# Substitutions in a minibinder against a Knr4/Smi1-like protein

The target is a Knr4/Smi1-like domain-containing protein from Sphingomonadales.

Target sequence: MGVSDRYVGWKKQQLRWFNSPDGRQYGGACQTSVENLEKRYSISIPLDFKEYLLKAVPGSGTDLMDNDYFDWWPIDRIKNIPDEYEHEINNPEIAESAPKYLFFADYLIWCWAWAICCDVGPNYGKVVVIDGNDRFVADSFDAFVDMALTDVDALS

Starting binder: MSEEEEKKAEKIADAIEELYEKGKFKELPIPEEEFEDIESDLEYVAEEAEPELKKKIEIGLEQIEEIKKEKQ

Here is the predicted structure of the unmutated complex.
């Protein structure tokens, strides 16, 4: 089962309001939107996260948190670390390539947020939490989704 | 009330306390429409919570009001 199928099944179980009253749908972004994101930040999006973006990322105007209060960002909300976060990253390993990380979700009201490394190299595809003790929490987006399903407290 | 709901409410209250104490919320792009849902969930849990958890939740609700006030 690919990450996008697991995410869709998980969202249906976890969303407090999966189907918006105004008829908005979840179902991923178009190929062009993903390519534009790669061009905007000069990055190569990891394949598992790209599959999520194409098949499952929330649609624009969606503002529903899931049952664990994760706010999963639609593609037009996704930004790299410098564009989104004005504070210092207090982990030098993350800070070194911060412009190549993409935030994709936050907890509650930006109590902390998660970003994925799109910098080809030793940290490629790893997920970090930015909460003031900035650190790696998952080896991949697929692993992050697994932890969200089974051990959500390990992500923060 | 379930143990899971109490655990989630305590986590929310702890997270709000940390966000509030750090003061960084002023520069973060927090959507205002999300506050009502959070407050509603916290109030629901607080009605039946043991006194120590209830106090923590009530502090969190006060901190949310301060955050909303500062972001207006």
């Amino acid at each position: 089962m690919g990450v996008s199928d697991r995410y869709v099944g998980w969202k249906k179980q976890q969303l407090r309001w999966f189907n918006s009253p105004d008829g908005r749908q979840y179902g991923g972004a178009c190929q062009t939107s993903v390519e534009n994101l790669e061009k905007r930040y000069s990055i190569s999006i990891p394949l598992d996260f790209k599959e999520y973006l194409l098949k499952a990322v929330p649609g624009s105007g969606t503002d529903l948190m899931d049952n664990d209060y994760f706010d999963w960002w639609p593609i037009d909300r996704i930004k790299n670390i410098p564009d989104e976060y004005e504070h210092e990253i207090n982990n030098p390993e993350i800070a070194e390539s911060a412009p190549k990380y993409l935030f994709f979700a936050d907890y509650l009201i930006w109590c902390w947020a998660w970003a994925i490394c799109c910098d080809v190299g030793p940290n490629y595809g790893k997920v970090v939490v930015i909460d003031g003790n900035d650190r790696f929490v998952a080896d991949s987006f697929d692993a992050f989704v697994d932890m969200a399903l089974t051990d959500v407290d390990a992500l923060s | 009330m379930s143990e899971e709901e109490e655990k989630k409410a305590e986590k929310i209250a702890d997270a709000i306390e940390e966000l509030y104490e750090k003061g960084k919320f002023k520069e973060l792009p927090i959507p205002e429409e999300e506050f009502e849902d959070i407050e509603s969930d916290l109030e629901y849990v607080a009605e039946e919570a043991e006194p120590e958890l209830k106090k923590k939740i009530e502090i969190g609700l006060e901190q949310i009001e301060e955050i909303k006030k500062e972001k207006q």

All structures and binding outcomes here are computed, and none has been checked by experiment.

## Mutant 1: I to Y at position 16, P to W at position 29

In the starting design, our first running best, I16 touches target L108 and loop residue P29 touches target E84 and W110. How do aromatic replacements fare?

Result: The mutant is a far poorer predicted binder, with no reliable placement. Either large ring could crowd the interface.

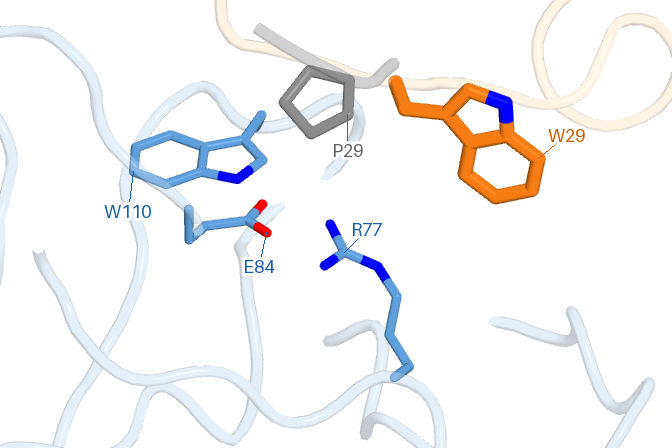
P to W at position 29 overlaid on the earlier pose near R77, E84 and W110, with the old side chain gray, the new orange and target residues blue. Each close-up shows one of several predicted models, with close polar atoms joined by dashes; a bond that most other predictions lack is treated as absent in the text.

## Mutant 2: I to K at position 30

The binder's loop residue I30 rests against target I109. What does a positive charge do here?

Result: It comes out behind in the prediction. K30 forms salt bridges with target D71 and D106 and touches I109 and W110, but the binder shifts. The new charge pairs may not repay the cost of partly burying lysine.

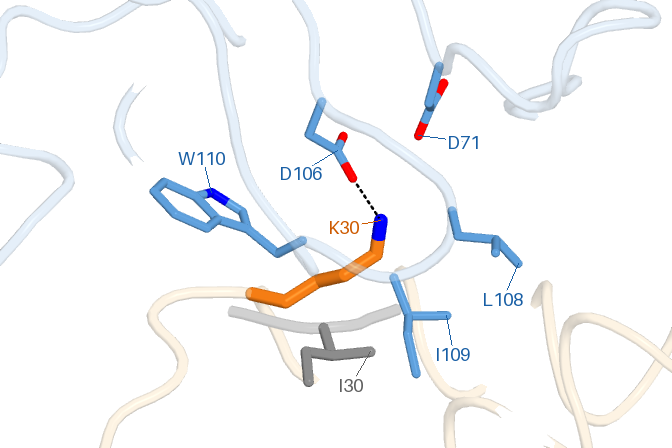
I to K at position 30, with target D71, D106, I109 and W110.

## Mutant 3: I to M at position 12

I12, in the binder's first helix, meets target Y69 and L108. What follows from a longer, unbranched side chain?

Result: This is a poorer predicted binder. M12 keeps L108 and reaches target W17, M65 and I109, but leaves Y69 as the pose shifts. Its length may displace the helix.

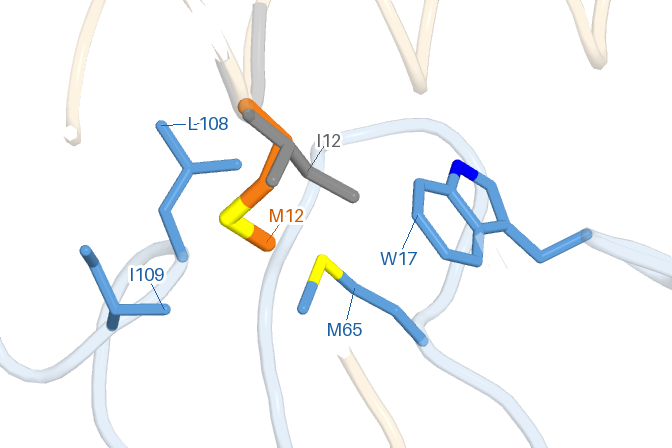
I to M at position 12, with target W17, M65, L108 and I109, the old binder overlaid on the new pose.

## Mutant 4: A to R at position 15, E to D at position 34

Binder A15 nestles against target Y107, C111 and W112. E34, in the second helix, touches target M65 near the like-charged D71. How does the pair of substitutions compare?

Result: The pair comes out behind in the prediction. R15 loses C111, while D34 sits near both D71 and D106 of the target. Looser packing or added repulsion could be responsible.

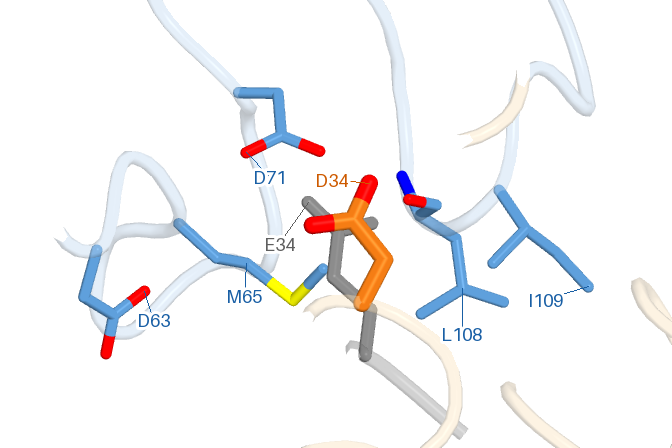
E to D at position 34, with target D63, M65 and D71.

## Mutant 5: E to H at position 27, P to Y at position 29

In the binder's loop, E27 touches target H87, and P29 touches target E84 and W110. What happens with aromatic rings at both?

Result: A far poorer predicted binder emerges, without a dependable pose. As in mutant 1, an aromatic replaces P29, hinting that proline's compact, rigid ring matters, though neither mutant isolates it.

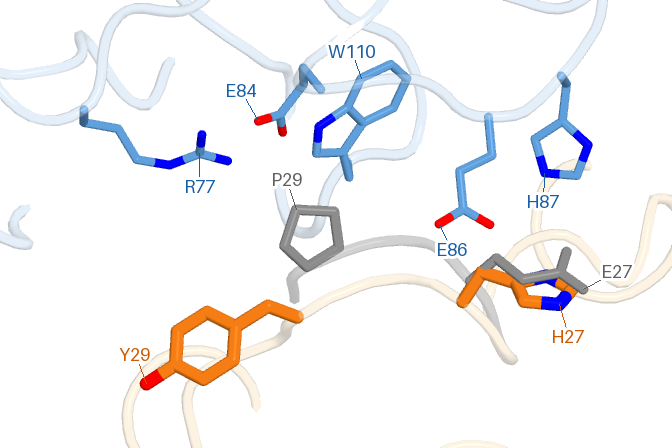
E to H at position 27 and P to Y at position 29, overlaid on the earlier pose near target R77, E84, H87 and W110.

## Mutant 6: A to D at position 15, I to P at position 16

These binder neighbours cover target Y107, C111 and W112 (A15) and L108 (I16). What do an acid and a proline do?

Result: The mutant comes out far behind in the prediction and cannot be placed with confidence. Aspartate probably brings charge into a nonpolar patch, and proline tends to break helices.

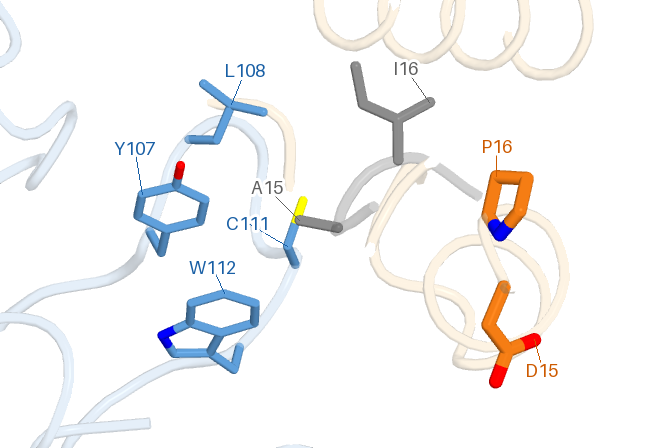
A to D at position 15 and I to P at position 16, overlaid on the earlier pose near target Y107, L108, C111 and W112.

## Mutant 7: K to N at position 11, E to I at position 34

Binder K11 lies along target Y107 and W112 and forms a salt bridge with D153. Binder E34 touches target M65, near D71. What if both charges go?

Result: This makes a far poorer predicted binder, with no trustworthy pose. Short, neutral asparagine cannot supply lysine's salt bridge, although I34 may also contribute.

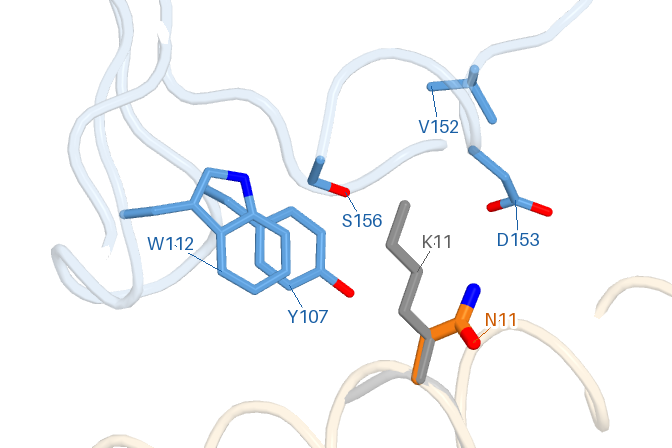
K to N at position 11, overlaid on the earlier pose near target Y107, W112 and D153.

## Mutant 8: I to V at position 16

Binder I16 leans on target L108. Does one carbon fewer matter?

Result: Valine comes out behind in the prediction. The pose shifts, and V16 only grazes target I109. Isoleucine's extra reach seems to help seat the helix.

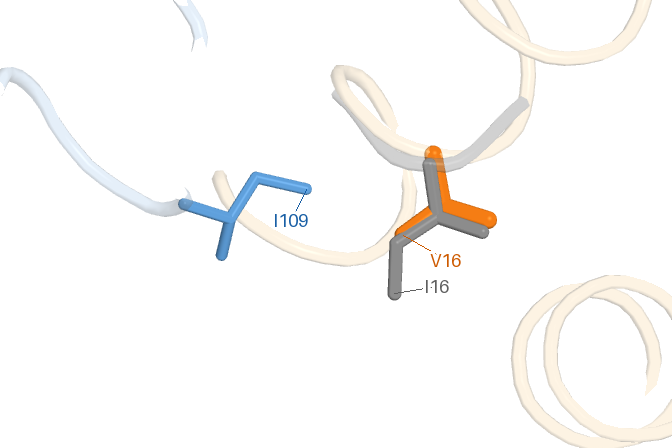
I to V at position 16, with target I109, the old binder overlaid on the new pose.

## Mutant 9: A to Y at position 15

Binder A15 faces target Y107, C111 and W112. How does another aromatic fare among these rings?

Result: The mutant is a far poorer predicted binder, and its placement is unresolved. The helix probably lies too close to the target to accommodate tyrosine.

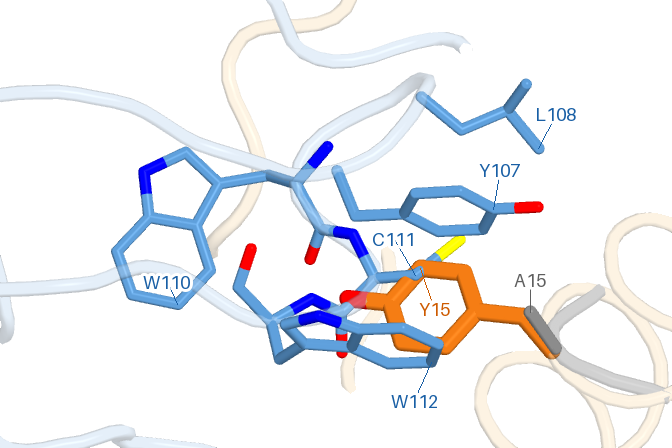
A to Y at position 15, overlaid on the earlier pose near target Y107, C111 and W112.

## Mutant 10: K to Y at position 24

The binder's loop residue K24 touches target H87. How does an aromatic fare beside this histidine?

Result: It comes out far ahead in the prediction and becomes the running best. Y24 still touches H87, while binder K22 gains a hydrogen bond to the target's C111 backbone and binder P31 meets target I109. A ring may offer histidine a broader, steadier surface than flexible lysine does.

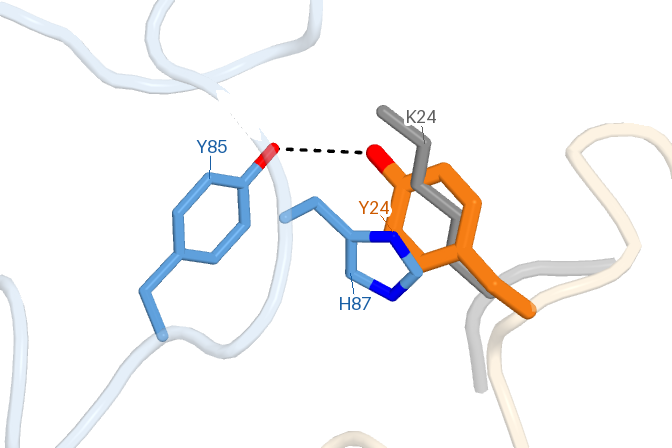
K to Y at position 24, with target Y85 and H87.

## Mutant 11: A to V at position 15

The running best, now carrying Y24, still holds A15 against target Y107, C111 and W112. What does a modest enlargement do?

Result: It yields a far poorer predicted binder in a different pose, with V15 against target L108 and I109. Every replacement tried here is larger than alanine, and the site appears to have little spare room.

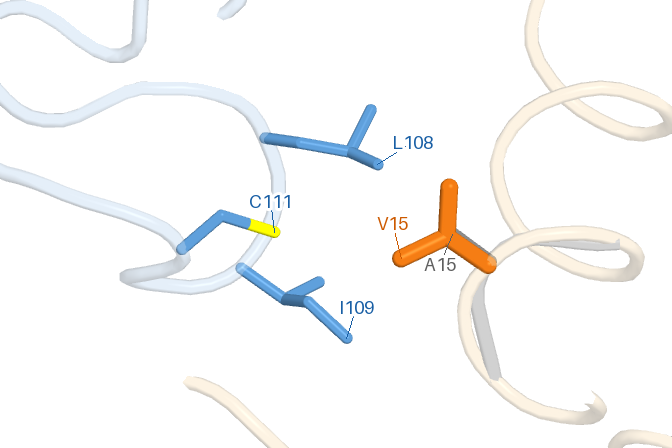
A to V at position 15, with target L108, I109 and C111, the old binder overlaid on the new pose.

## Mutant 12: L to F at position 19

L19, in the binder's first helix, contacts target I109 and C111. How does phenylalanine compare?

Result: The mutant comes out far behind in the prediction. F19 keeps both partners, but the pose shifts and binder K8 loses its bonds to target N67 and D68. With the rest of this helix unchanged, the ring may lever it out of position.

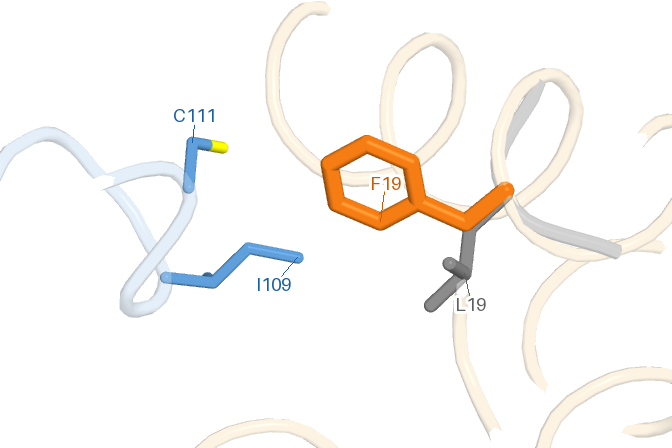
L to F at position 19, with target I109 and C111, the old binder overlaid on the new pose.

## Mutant 13: I to A at position 12, L to F at position 19

Binder I12 touches target Y69 and L108, and L19, two turns along, touches target I109 and C111. What happens when one shrinks and the other grows?

Result: The combination is a better predicted binder and becomes the running best. A12 keeps both partners, F19 adds target W110, and the backbone of binder P29 hydrogen-bonds to target R77. Only A12 separates this from mutant 12, so alanine makes the difference when F19 is present, perhaps by letting the helix settle around the ring. A12 alone is untested.

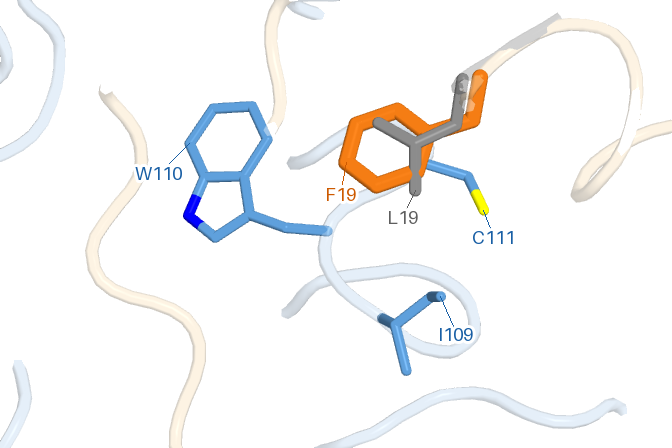
L to F at position 19, with target I109, W110 and C111.

## Mutant 14: E to D at position 27, L to Y at position 28

In the running best (A12, F19, Y24), E27 touches target E86 and hydrogen-bonds to H87, while L28 meets target Y85 and W110. How does the altered loop fare?

Result: It comes out far behind in the prediction. D27 keeps the hydrogen bond but brings its charge near E86, and Y28 adds contact with H87. Binder P29 and I30 lose target R77 and W110 respectively, suggesting that repulsion or bulk disturbs the loop.

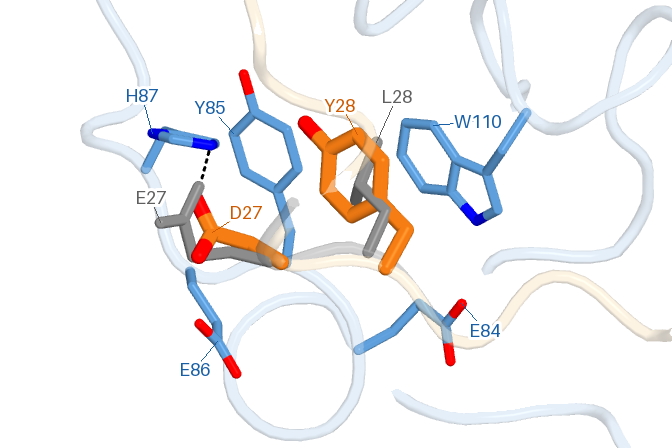
E to D at position 27 and L to Y at position 28, with target Y85, E86, H87 and W110.

## Mutant 15: A to I at position 12, D to E at position 37

Binder A12 touches target Y69 and L108, and D37 touches target M65 near D71. What if both grow?

Result: The mutant is a far poorer predicted binder. The pose shifts, I12 trades Y69 for target I109, and E37 has no lasting contact. This echoes mutant 12, which also pairs I12 with F19, though E37 may share the blame.

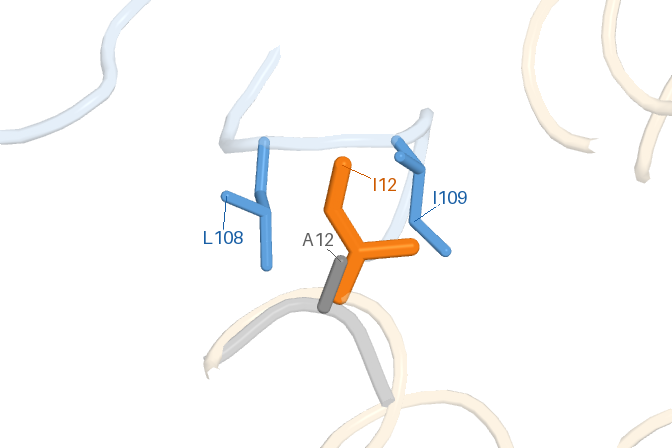
A to I at position 12, with target L108 and I109, the old binder overlaid on the new pose.

## Mutant 16: D to G at position 41

D41, in the binder's second helix, touches and hydrogen-bonds to target W17 and Y69. What does removing its side chain do?

Result: The mutant comes out about level in the prediction, and the running best stands. G41 merely brushes W17. The lost bonds seem to add little, perhaps because water can replace them.

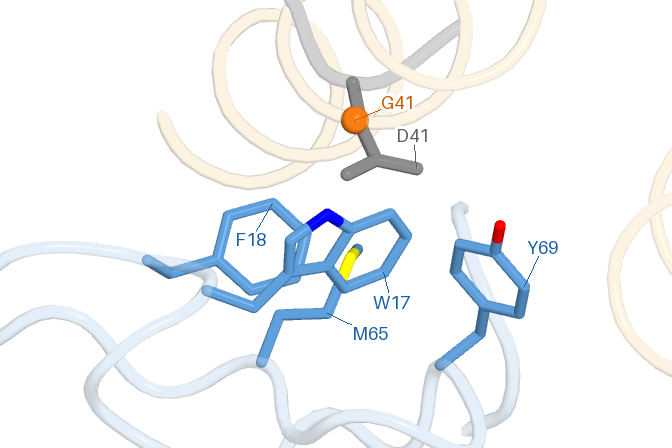
D to G at position 41, with target W17 and Y69.

## Mutant 17: L to I at position 28

Binder L28 sits against target Y85 and W110. How does its isomer compare?

Result: Isoleucine gives a poorer predicted binder. It touches the same residues, so the contacts leave the loss unexplained.

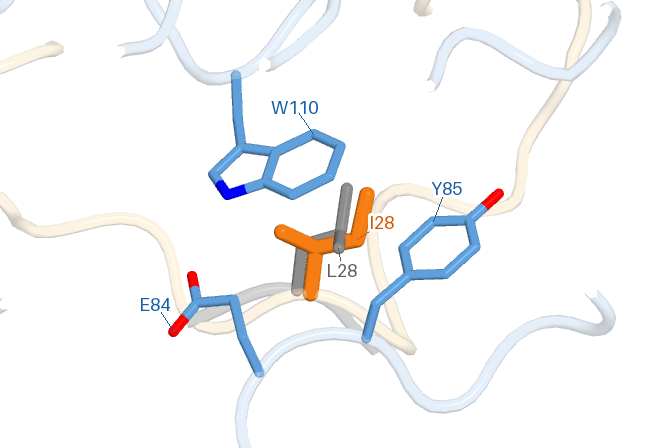
L to I at position 28, with target Y85 and W110.

## Mutant 18: P to H at position 29, P to W at position 31

Binder P29 touches target E84 and bonds to R77 through its backbone, while P31 rests on R77. What follows from replacing both prolines?

Result: The mutant comes out behind in the prediction. W31 touches target P74 and R77, but H29 makes only glancing contacts and loses the hydrogen bond. The prolines may hold the loop in shape.

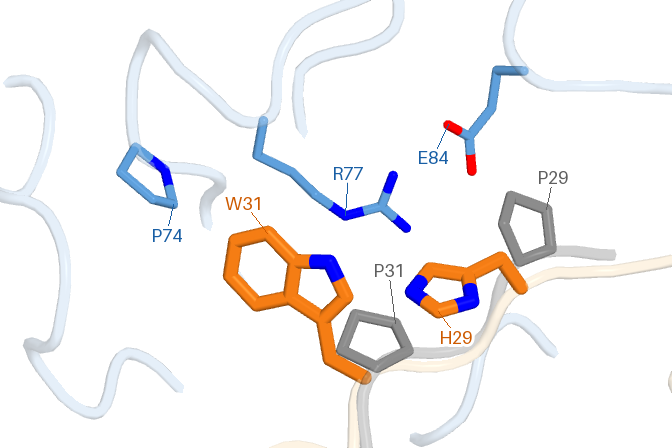
P to H at position 29 and P to W at position 31, with target P74, R77 and E84.

## Mutant 19: E to S at position 27

Binder E27 touches target E86 and hydrogen-bonds to H87. What does a small, neutral residue do?

Result: It is neither a better nor a poorer predicted binder to any clear degree, so E27 stays. S27 preserves both interactions, suggesting that the charge is dispensable.

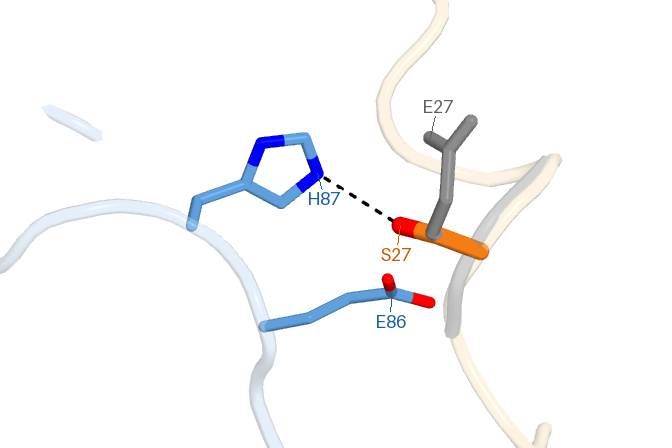
E to S at position 27, with target E86 and H87.

## What this target wants

The overall best is mutant 13, a far better predicted binder than the start, with a confidently modelled interface. It carries I to A at position 12, L to F at position 19 and K to Y at position 24.

Final binder: MSEEEEKKAEKAADAIEEFYEKGYFKELPIPEEEFEDIESDLEYVAEEAEPELKKKIEIGLEQIEEIKKEKQ

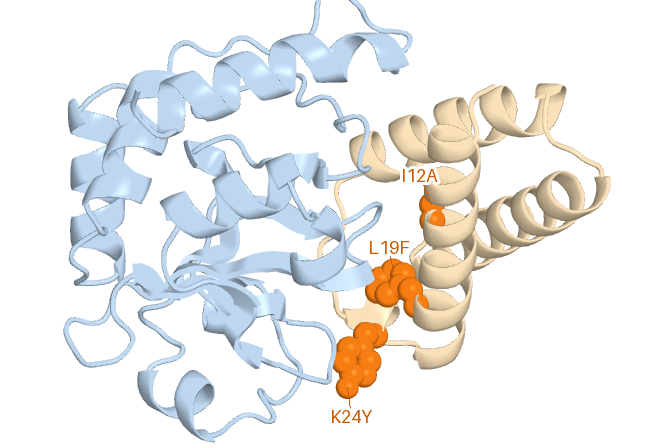
The final complex, with the target pale blue, the binder pale orange and side chains that differ from the start as orange spheres.

The predictions favor a first helix fitted closely to the target's largely nonpolar stretch from Y107 to W112. That means alanine at binder position 15, isoleucine at 16, and phenylalanine at 19 provided that 12 is alanine. Binder K11, which reaches target D153, looks worth keeping, though it is never changed alone.

In the binder's loop, the predictions favor tyrosine at 24 beside target H87, leucine at 28 against Y85 and W110, and nonpolar isoleucine at 30 against I109. More tentatively, they favor the prolines at 29 and 31 near target R77. Position 27 accepts serine and position 41 accepts glycine.

They disfavor enlarging position 15, combining I12 with F19, and putting lysine at 30. Extra contacts or salt bridges are no assurance of a better predicted binder, especially when they move the binder from its seat.